Substitutions in a nanobody designed against a Bradyrhizobium liaoningense response regulator

Target sequence: MAAGRVAICPEISEAIARSRLQDDASVIDTLSPREFEILRMLLDGRSAEEIAAAFNLSPKTVSNYHYAIKSKLGVSSDVELVLFGLRSSLIALVEERKH

Starting nanobody (VHH) sequence: DVQLVESGGGLVQAGGSLRVSCAASGRTFSNYIMGWFRQAPGKEREFVAAITLFGLSTYYADSVKGRFTISRDSAKNTVYLQMNSLKPEDTAVYYCAAMRPPFDPDRLGPEDFDYWGQGTQVTVSS

Predicted starting complex, target first:
């Protein structure tokens, strides 16, 4: 089959999409409650200082959480972390319009 | 279940180029770090390249840096290794591999990858 000529039927396309959502949820479930709270703040654009203050943590502890969250989600940069949040529906670009 | 199938191996002259592909079937590879390894006769399987789930971070063994490029196409569930400026010492069986999170870029050995293809032979003639 030549590159770019493969047609994917709608039923297979839906199964692939559903599988991705299930995989994202499975990976997110490996986060501790504290890690998930920090992930939400990271995706909300909060600074390390804001996160440290919110949880009464040191900057080093926040840095360790930041690293652990990225590692557990299989990403190695903040750009990828945001892309993960968008793909997994933890954030949506249109939510800013509601404010 | 995840199945990995490599293709595109063959015989190529030194200085030439070759692209190998790894097609993934089954569920999704969207959460997998994908990698390439190789094994020459009488040697241990060694790391060649890895790529993160969105393709924005890539990692290479020093011996292939600047010559090889790993890429992935999520829509096709396929990973590629473009090999340029090939040398006889690049002759090996090339294996596609996949790793589930957690991911540590300092731990990219064979023991860190969960799924393996059967390999494709690349032979570089002098």
């Amino acid at each position: 089959m030549a590159a770019g000529r493969v047609a994917i039927c709608p039923e297979i396309s839906e199964a692939i999409a559903r599988s991705r959502l299930q995989d994202d949820a499975s990976v997110i479930d490996t986060l501790s409650p504290r890690e998930f709270e920090i992930l939400r703040m990271l995706l909300d654009g909060r600074s390390a200082e804001e996160i440290a203050a919110a949880f009464n943590l040191s900057p080093k502890t926040v840095s360790n959480y930041h690293y652990a969250i990225k590692s557990k989600l299989g990403v190695s940069s903040d750009v990828e972390l945001v892309l993960f949040g968008l793909r997994s529906s933890l954030i949506a670009l249109v939510e800013e319009r509601k404010h | 279940d995840v199945q990995l199938v490599e293709s595109g191996g063959g015989l190529v002259q030194a200085g030439g180029s070759l692209r190998v592909s790894c097609a993934a079937s089954g569920r999704t590879f969207s959460n997998y770090i994908m990698g390439w390894f190789r094994q020459a006769p009488g040697k241990e399987r060694e790391f060649v390249a890895a790529i993160t789930l969105f393709g924005l971070s890539t990692y290479y063994a020093d011996s292939v840096k600047g010559r090889f490029t790993i890429s992935r196409d999520s829509a096709k569930n396929t990973v590629y290794l473009q090999m340029n400026s090939l040398k006889p010492e690049d002759t090996a069986v090339y294996y596609c591999a996949a790793m589930r999170p957690p991911f540590d870029p300092d731990r990219l050995g064979p023991e860190d990858f969960d799924y393996w293809g059967q390999g494709t032979q690349v032979t570089v003639s002098s």

The target is a response regulator transcription factor, possibly a single domain of it. The site comprises helical residues between Ile16 and Val27, Tyr67 to Leu73, and Val79 to Arg87, together with the loop from Gly74 to Ser77. In the starting design, the binder's CDR1 lies against the first stretch and reaches Arg87, CDR2 covers the loop and the last stretch, and CDR3 meets Tyr67 to Gly74. Numbering is sequential along each chain and follows no antibody scheme.

All structures and binding outcomes here are predictions, with no affinity measurements behind them. Each trial makes two substitutions in the running best, which is initially the starting design.

In trial 1, T28S with F54W probably impairs binding severely. Before the change, binder Thr28 rests on target Arg20, and Phe54 in CDR2 lies among target Val75, Glu80, Leu83, Phe84 and Arg87. The variant cannot be placed reliably, so its contacts are unknown. The larger indole may not fit where the phenyl ring does, although the two substitutions are not separated. The starting design is retained.

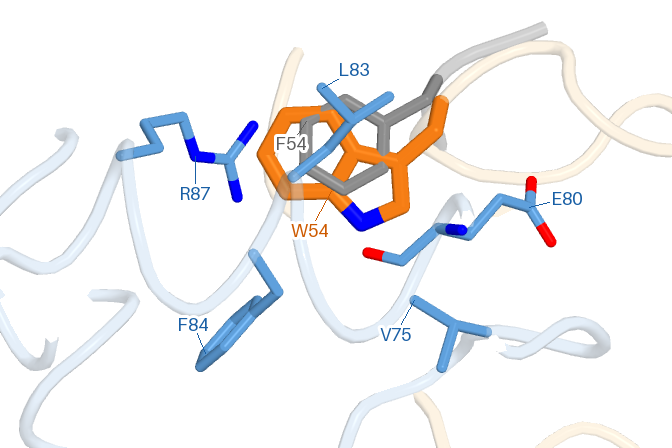
F54W, overlaid on the earlier pose, with target Val75, Glu80, Leu83, Phe84 and Arg87; in close-ups, old side chains are gray, new ones orange and target residues blue. Each close-up shows one of several predicted models, with close polar atoms joined by dashes; some don't hold up in repeat predictions, and the text doesn't count them.

Trial 2 makes N31T and L53I, and per the model, binding moves upward relative to the running best. In CDR1, Thr31 keeps the packing of Asn31 against target Asp23 and Val27, and touches Asp24, but lacks the hydrogen bonds to Asp24 and Arg87. In CDR2, Ile53 keeps the contacts of Leu53 with target Gly74 and Val75 and also reaches Phe84. Better hydrophobic packing by these beta-branched residues may outweigh the lost bonds. Both are carried forward.

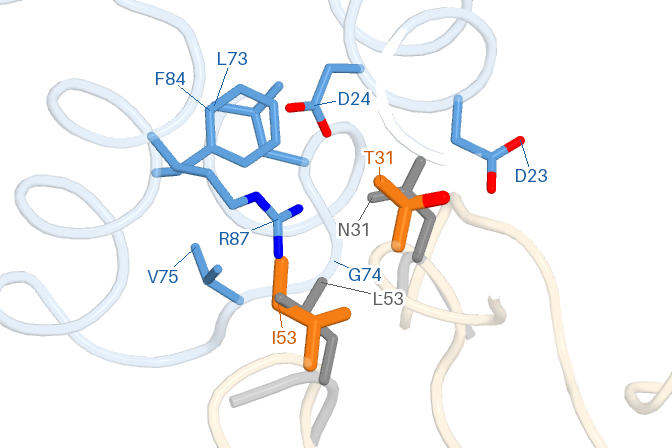
N31T and L53I with target Asp23, Asp24, Leu73, Gly74, Val75, Phe84 and Arg87.

For the R27K and T31L variant of trial 3, binding to the target probably deteriorates sharply. Binder Arg27 forms a salt bridge with target Asp23, whereas Lys27 finds no stable partner, which suggests that charge alone does not replace the longer, forked guanidinium side chain. Leu31 still touches target Asp23 and Val27 but loses Asp24. Binder Thr28 also leaves target Arg20, and Pro101 and Pro102 leave target Lys72. Neither substitution is kept.

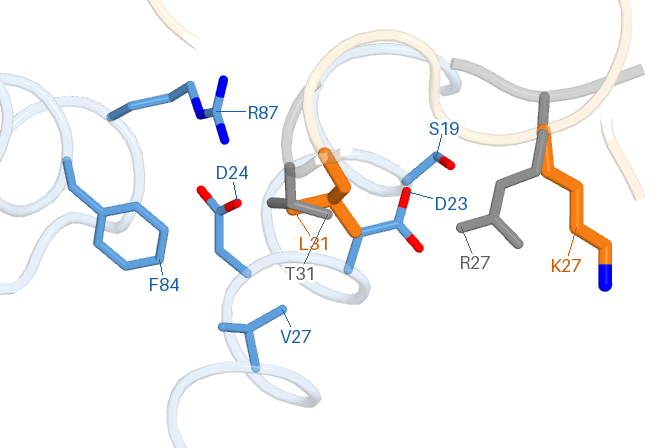
T31L and R27K with target Ser19, Asp23, Asp24, Val27, Phe84 and Arg87.

In trial 4, T31N with Y32R probably impairs binding. The restored Asn31 forms hydrogen bonds to target Asp24 and Arg87 but lacks the packing of Thr31 against Asp23, Asp24 and Val27. Binder position 32 makes no lasting contact as tyrosine or arginine. The result is consistent with packing being valuable at position 31, though Arg32 could act indirectly. The running best is unchanged.

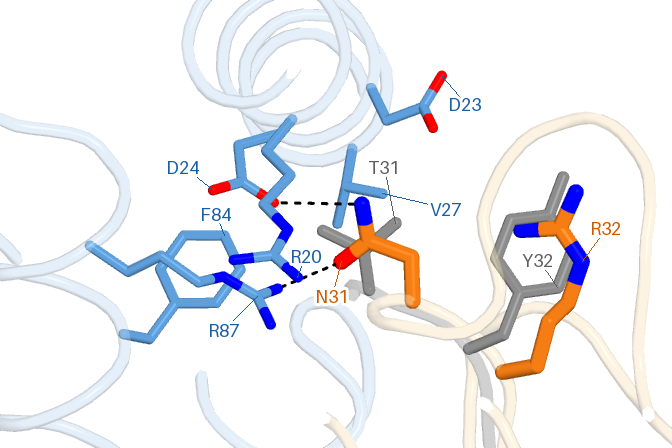
T31N and Y32R with target Arg20, Asp23, Asp24, Val27, Phe84 and Arg87.

Trial 5 introduces S30W and G55R, after which modelled binding moves far downward. The backbone of binder Ser30 hydrogen-bonds to target Arg87, and Gly55 only grazes target Glu80. Arginine could in principle pair with that glutamate, but no dependable pose emerges. Two large side chains may crowd the interface or distort their loops, and both are discarded.

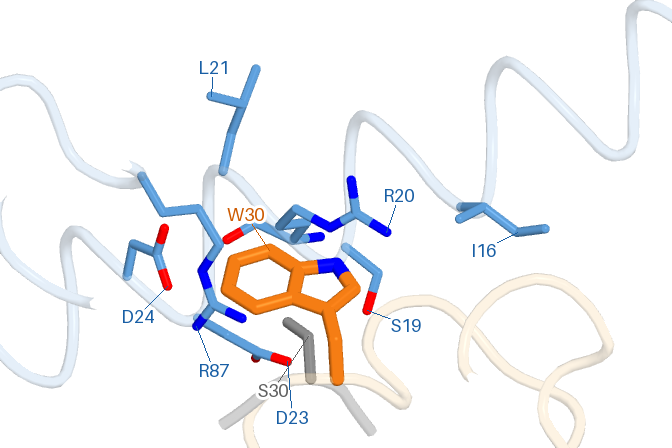
S30W, overlaid on the earlier pose, with target Ile16, Ser19, Arg20, Leu21, Asp23, Asp24 and Arg87.

For the T28H and F113Y variant of trial 6, binding probably improves. Binder position 28 exchanges its contact with target Arg20 for Asp23, which His28 packs against and hydrogen-bonds through both side chain and backbone. Imidazole is a suitable partner for a carboxylate. Binder Ser74 gains a backbone hydrogen bond to target Arg20, while binder Thr31 and Leu56 lose their packing on target Asp24 and Val79, respectively. Position 113 in CDR3 has no persistent contact before or after, so its share is unknown. This variant becomes the running best.

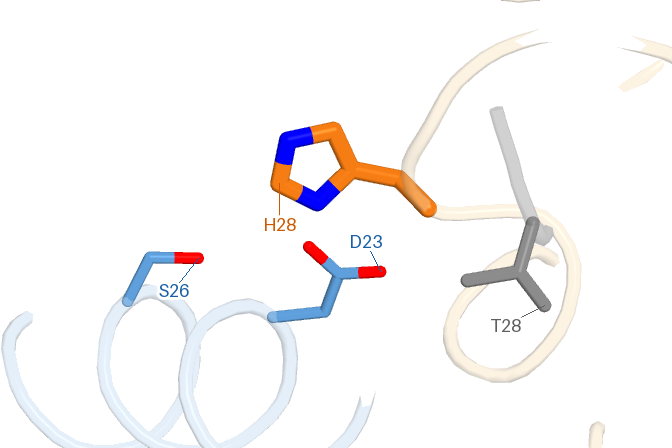
T28H with target Asp23 and Ser26, the old binder overlaid on the new pose.

In trial 7, P102L with F103L probably weakens binding greatly. In CDR3, Pro102 lies against target Ser71 and Lys72, and Phe103 hydrogen-bonds to Ser71 through its backbone. The model gives the variant no trustworthy placement. Leucine has the same backbone groups as phenylalanine, so a change in loop shape, perhaps helped by removal of the rigid proline, is a plausible cause. Neither substitution is kept.

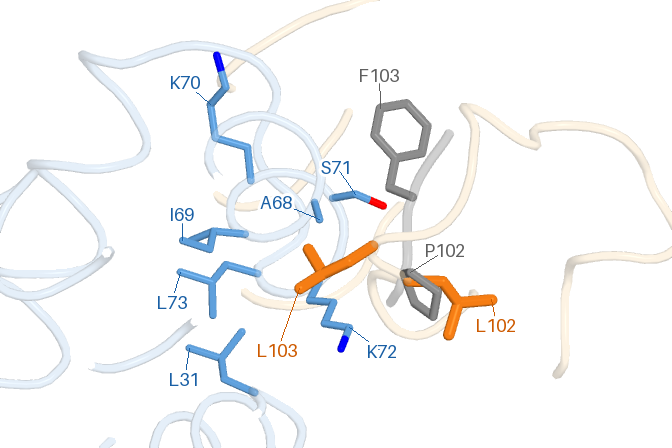
F103L and P102L, overlaid on the earlier pose, with target Leu31, Ala68, Ile69, Lys70, Ser71, Lys72 and Leu73.

Trial 8 makes H28S and M99K, and per the model, binding moves upward from the running best. Ser28 gives up the histidine's bonds to target Asp23, packs against Ile16 and Arg20, and forms a backbone hydrogen bond to Ser19. Binder Thr31 gains hydrogen bonds to target Asp24 and Arg87, and Leu56 regains target Val79. Three binder contacts disappear: Ile33 packing on target Gly74, Ser57 bonding to target Ser76, and Ser74 bonding to target Arg20.

The small serine may let CDR1 settle differently against the helix, but an indirect effect of Lys99 cannot be excluded, although position 99 holds no contact in either form. Both substitutions are carried forward. The tolerance of Ser28 here also points toward Trp54 as the likelier difficulty in trial 1.

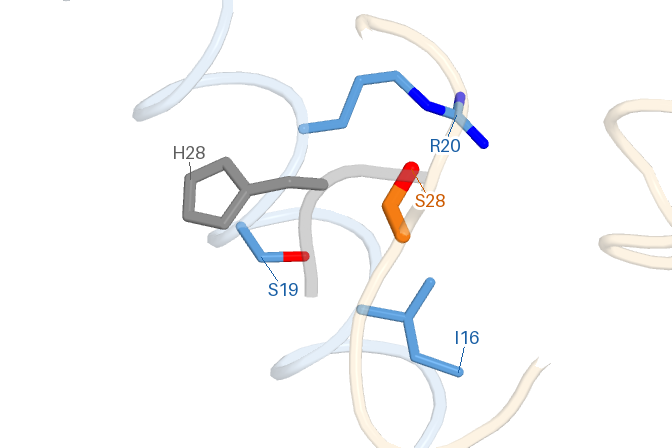
H28S with target Ile16, Ser19 and Arg20, the old binder overlaid on the new pose.

For the I33Y and P102D variant of trial 9, binding probably deteriorates markedly. Binder Ile33 now only brushes target Gly74, and Pro102 lightly touches target Ser71 and Lys72. The variant's position is unresolved, and such slight contacts do not explain the loss. Added bulk at 33 or a more flexible CDR3 may be responsible. The running best stands.

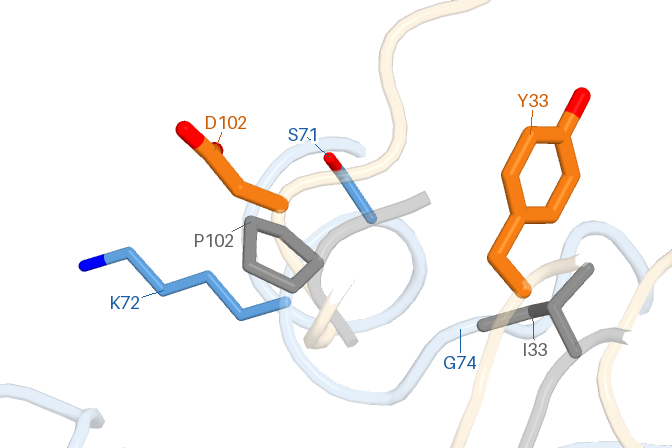
P102D and I33Y with target Ser71, Lys72 and Gly74.

In trial 10, R27F with F54Y probably impairs binding severely, and no reliable complex is obtained. Binder Arg27 touches target Ser19 and pairs with Asp23, a salt bridge that phenylalanine cannot form. Tyr54 adds a hydroxyl to the ring that lies against target Val75, Leu83 and Phe84, where there may be no room for it. Either change could account for the result, and neither is kept.

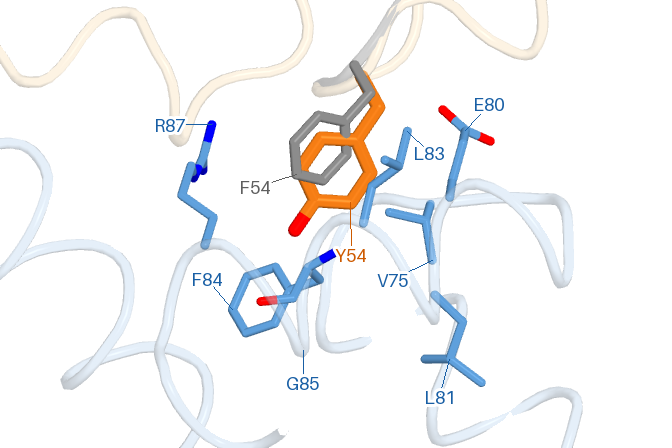
F54Y, overlaid on the earlier pose, with target Val75, Glu80, Leu81, Leu83, Phe84, Gly85 and Arg87.

Trial 11 introduces R27P and F103Q, and predicted binding moves far below that of the running best. Proline removes the charge that pairs with target Asp23 and constrains the CDR1 backbone. Glutamine replaces the aromatic ring of the CDR3 residue whose backbone bonds to target Ser71. Without a credible pose, the two effects cannot be traced, and both substitutions are dropped.

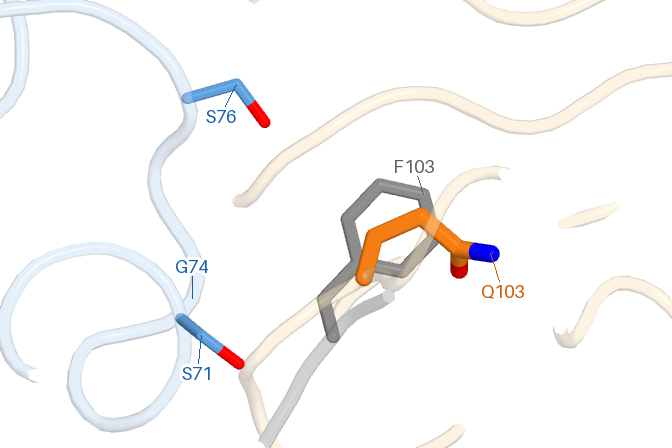
F103Q, overlaid on the earlier pose, with target Ser71, Gly74 and Ser76.

For the T31E and I33L variant of trial 12, binding probably deteriorates steeply, leaving its placement uncertain. Binder Thr31 packs against target Asp23 and Val27 and hydrogen-bonds to Asp24 and Arg87. Glutamate would bring a negative charge close to both aspartates, and repulsion may outweigh any attraction to Arg87. Leu33 alters the branching of a residue that scarcely meets target Gly74. The running best is retained.

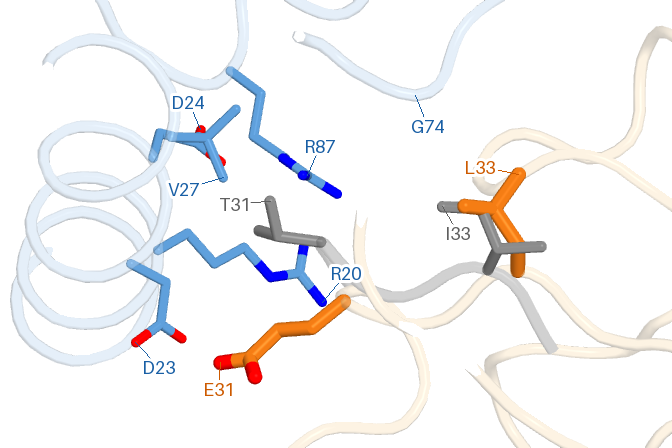
T31E and I33L with target Arg20, Asp23, Asp24, Val27, Gly74 and Arg87.

In trial 13, S57L with F103Y probably weakens binding greatly, and the model cannot settle on a pose. Binder Ser57 in CDR2 now hydrogen-bonds to target Glu80, which a leucine side chain cannot do. Tyr103 keeps the aromatic ring and adds only a hydroxyl, so the backbone bonds to target Ser71 offer no direct explanation. Neither substitution is kept.

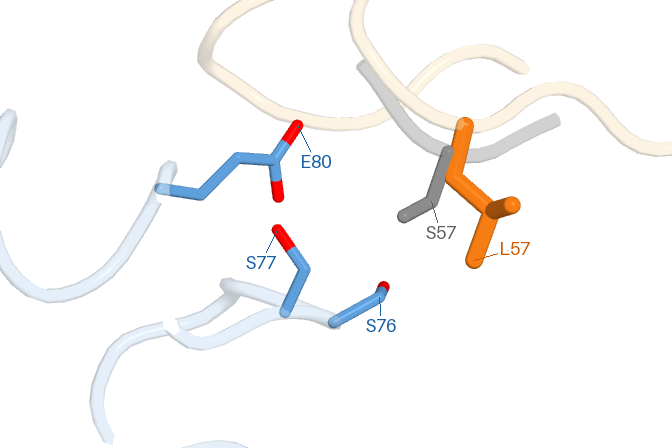
S57L with target Ser76, Ser77 and Glu80.

Trial 14 makes S57H and Y59P, and per the model, binding moves far downward. His57 rests against target Ser76 in place of the serine's bond to Glu80, and Pro59 loses the tyrosine's hydrogen bond to Ser76. The binder shifts: Arg27 loses its salt bridge with target Asp23, and Ser28 leaves target Ser19 and Arg20. These polar CDR2 contacts may therefore help orient the whole binder, although proline could also disturb the local strand. The variant is discarded.

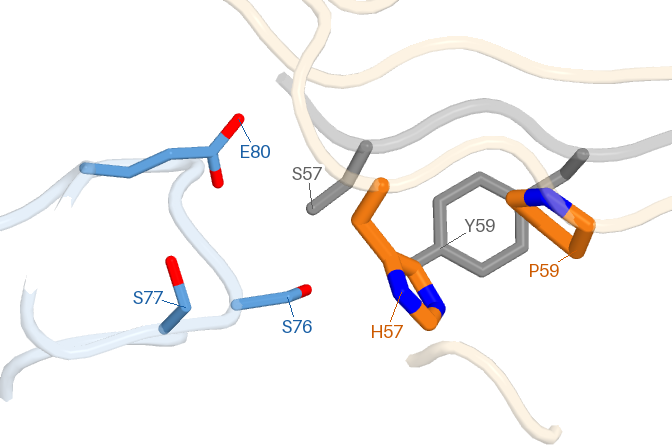
S57H and Y59P with target Ser76, Ser77 and Glu80.

For the F54K and P105M variant of trial 15, binding probably deteriorates sharply, with no well-defined pose. Lysine could pair with target Glu80, but it replaces the ring packed against Val75, Leu83 and Phe84 and brings positive charge near Arg87. Binder Pro105 makes only glancing contact with target Tyr67, so any effect of methionine may come through CDR3 shape. The running best is unchanged.

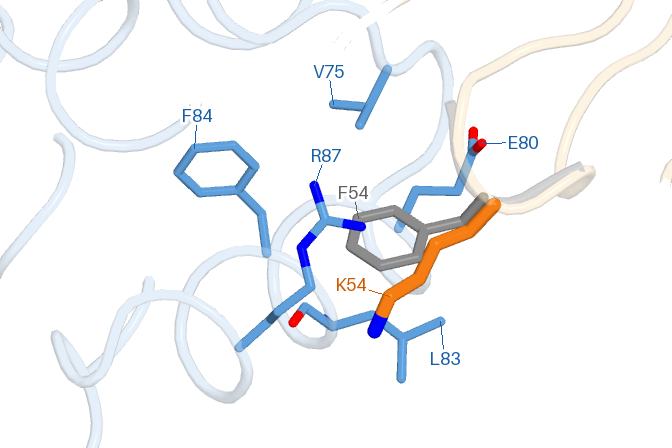
F54K, overlaid on the earlier pose, with target Val75, Glu80, Leu83, Phe84 and Arg87.

In trial 16, I53H with P101D probably impairs binding severely. Binder Ile53 packs against target Gly74, Val75 and Phe84 and shares a backbone hydrogen bond with Gly74, while Pro101 lies on target Val27, Leu73 and Gly74. The variant cannot be positioned with confidence. Both substitutions bring polar groups to a largely nonpolar surface, where burying them is likely to be costly. Neither is kept.

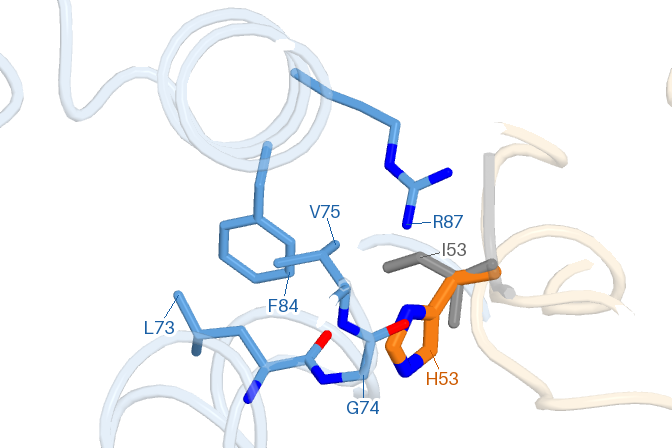
I53H, overlaid on the earlier pose, with target Leu73, Gly74, Val75, Phe84 and Arg87.

The best design overall is that of trial 8, which carries T28S, N31T, L53I, M99K and F113Y relative to the start. Its predicted binding is far better than that of the starting design, and its interface is modelled with confidence.

Final sequence: DVQLVESGGGLVQAGGSLRVSCAASGRSFSTYIMGWFRQAPGKEREFVAAITIFGLSTYYADSVKGRFTISRDSAKNTVYLQMNSLKPEDTAVYYCAAKRPPFDPDRLGPEDYDYWGQGTQVTVSS

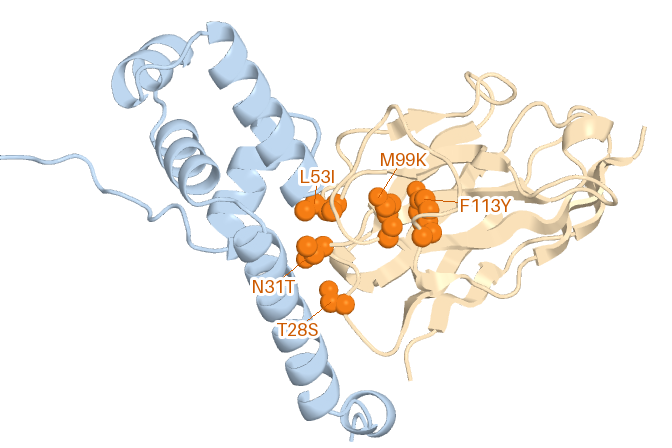
The final complex, with the target pale blue, the binder pale orange and side chains that differ from the start as orange spheres.

Because substitutions come in pairs, preferences at single positions are inferences. The predictions favor a hydrophobic center: binder Phe54 against target Val75, Leu83 and Phe84, Ile53 against Gly74, Val75 and Phe84, Leu56 against Val79, and Pro101 against Val27 and Leu73. Around target Asp23 and Asp24, they favor Arg27 for its salt bridge, joined in the final model by Arg100, and a compact Thr31 that both packs and hydrogen-bonds. Position 28 accepts several side chains, with serine in the best design.

At the edges, the predictions favor retaining the hydrogen bonds from binder Thr52 and Ser57 to target Glu80, Tyr59 to target Ser76, and Asp104 to target Tyr67, along with the backbone bonds from Ser30 to target Arg87 and Phe103 to target Ser71. They disfavor variants that replace Arg27, Phe54 or Phe103, even conservatively, or that remove the CDR3 prolines. Added bulk at positions 30 and 55, an acid at 31 and polar groups in the hydrophobic center likewise accompany large predicted losses.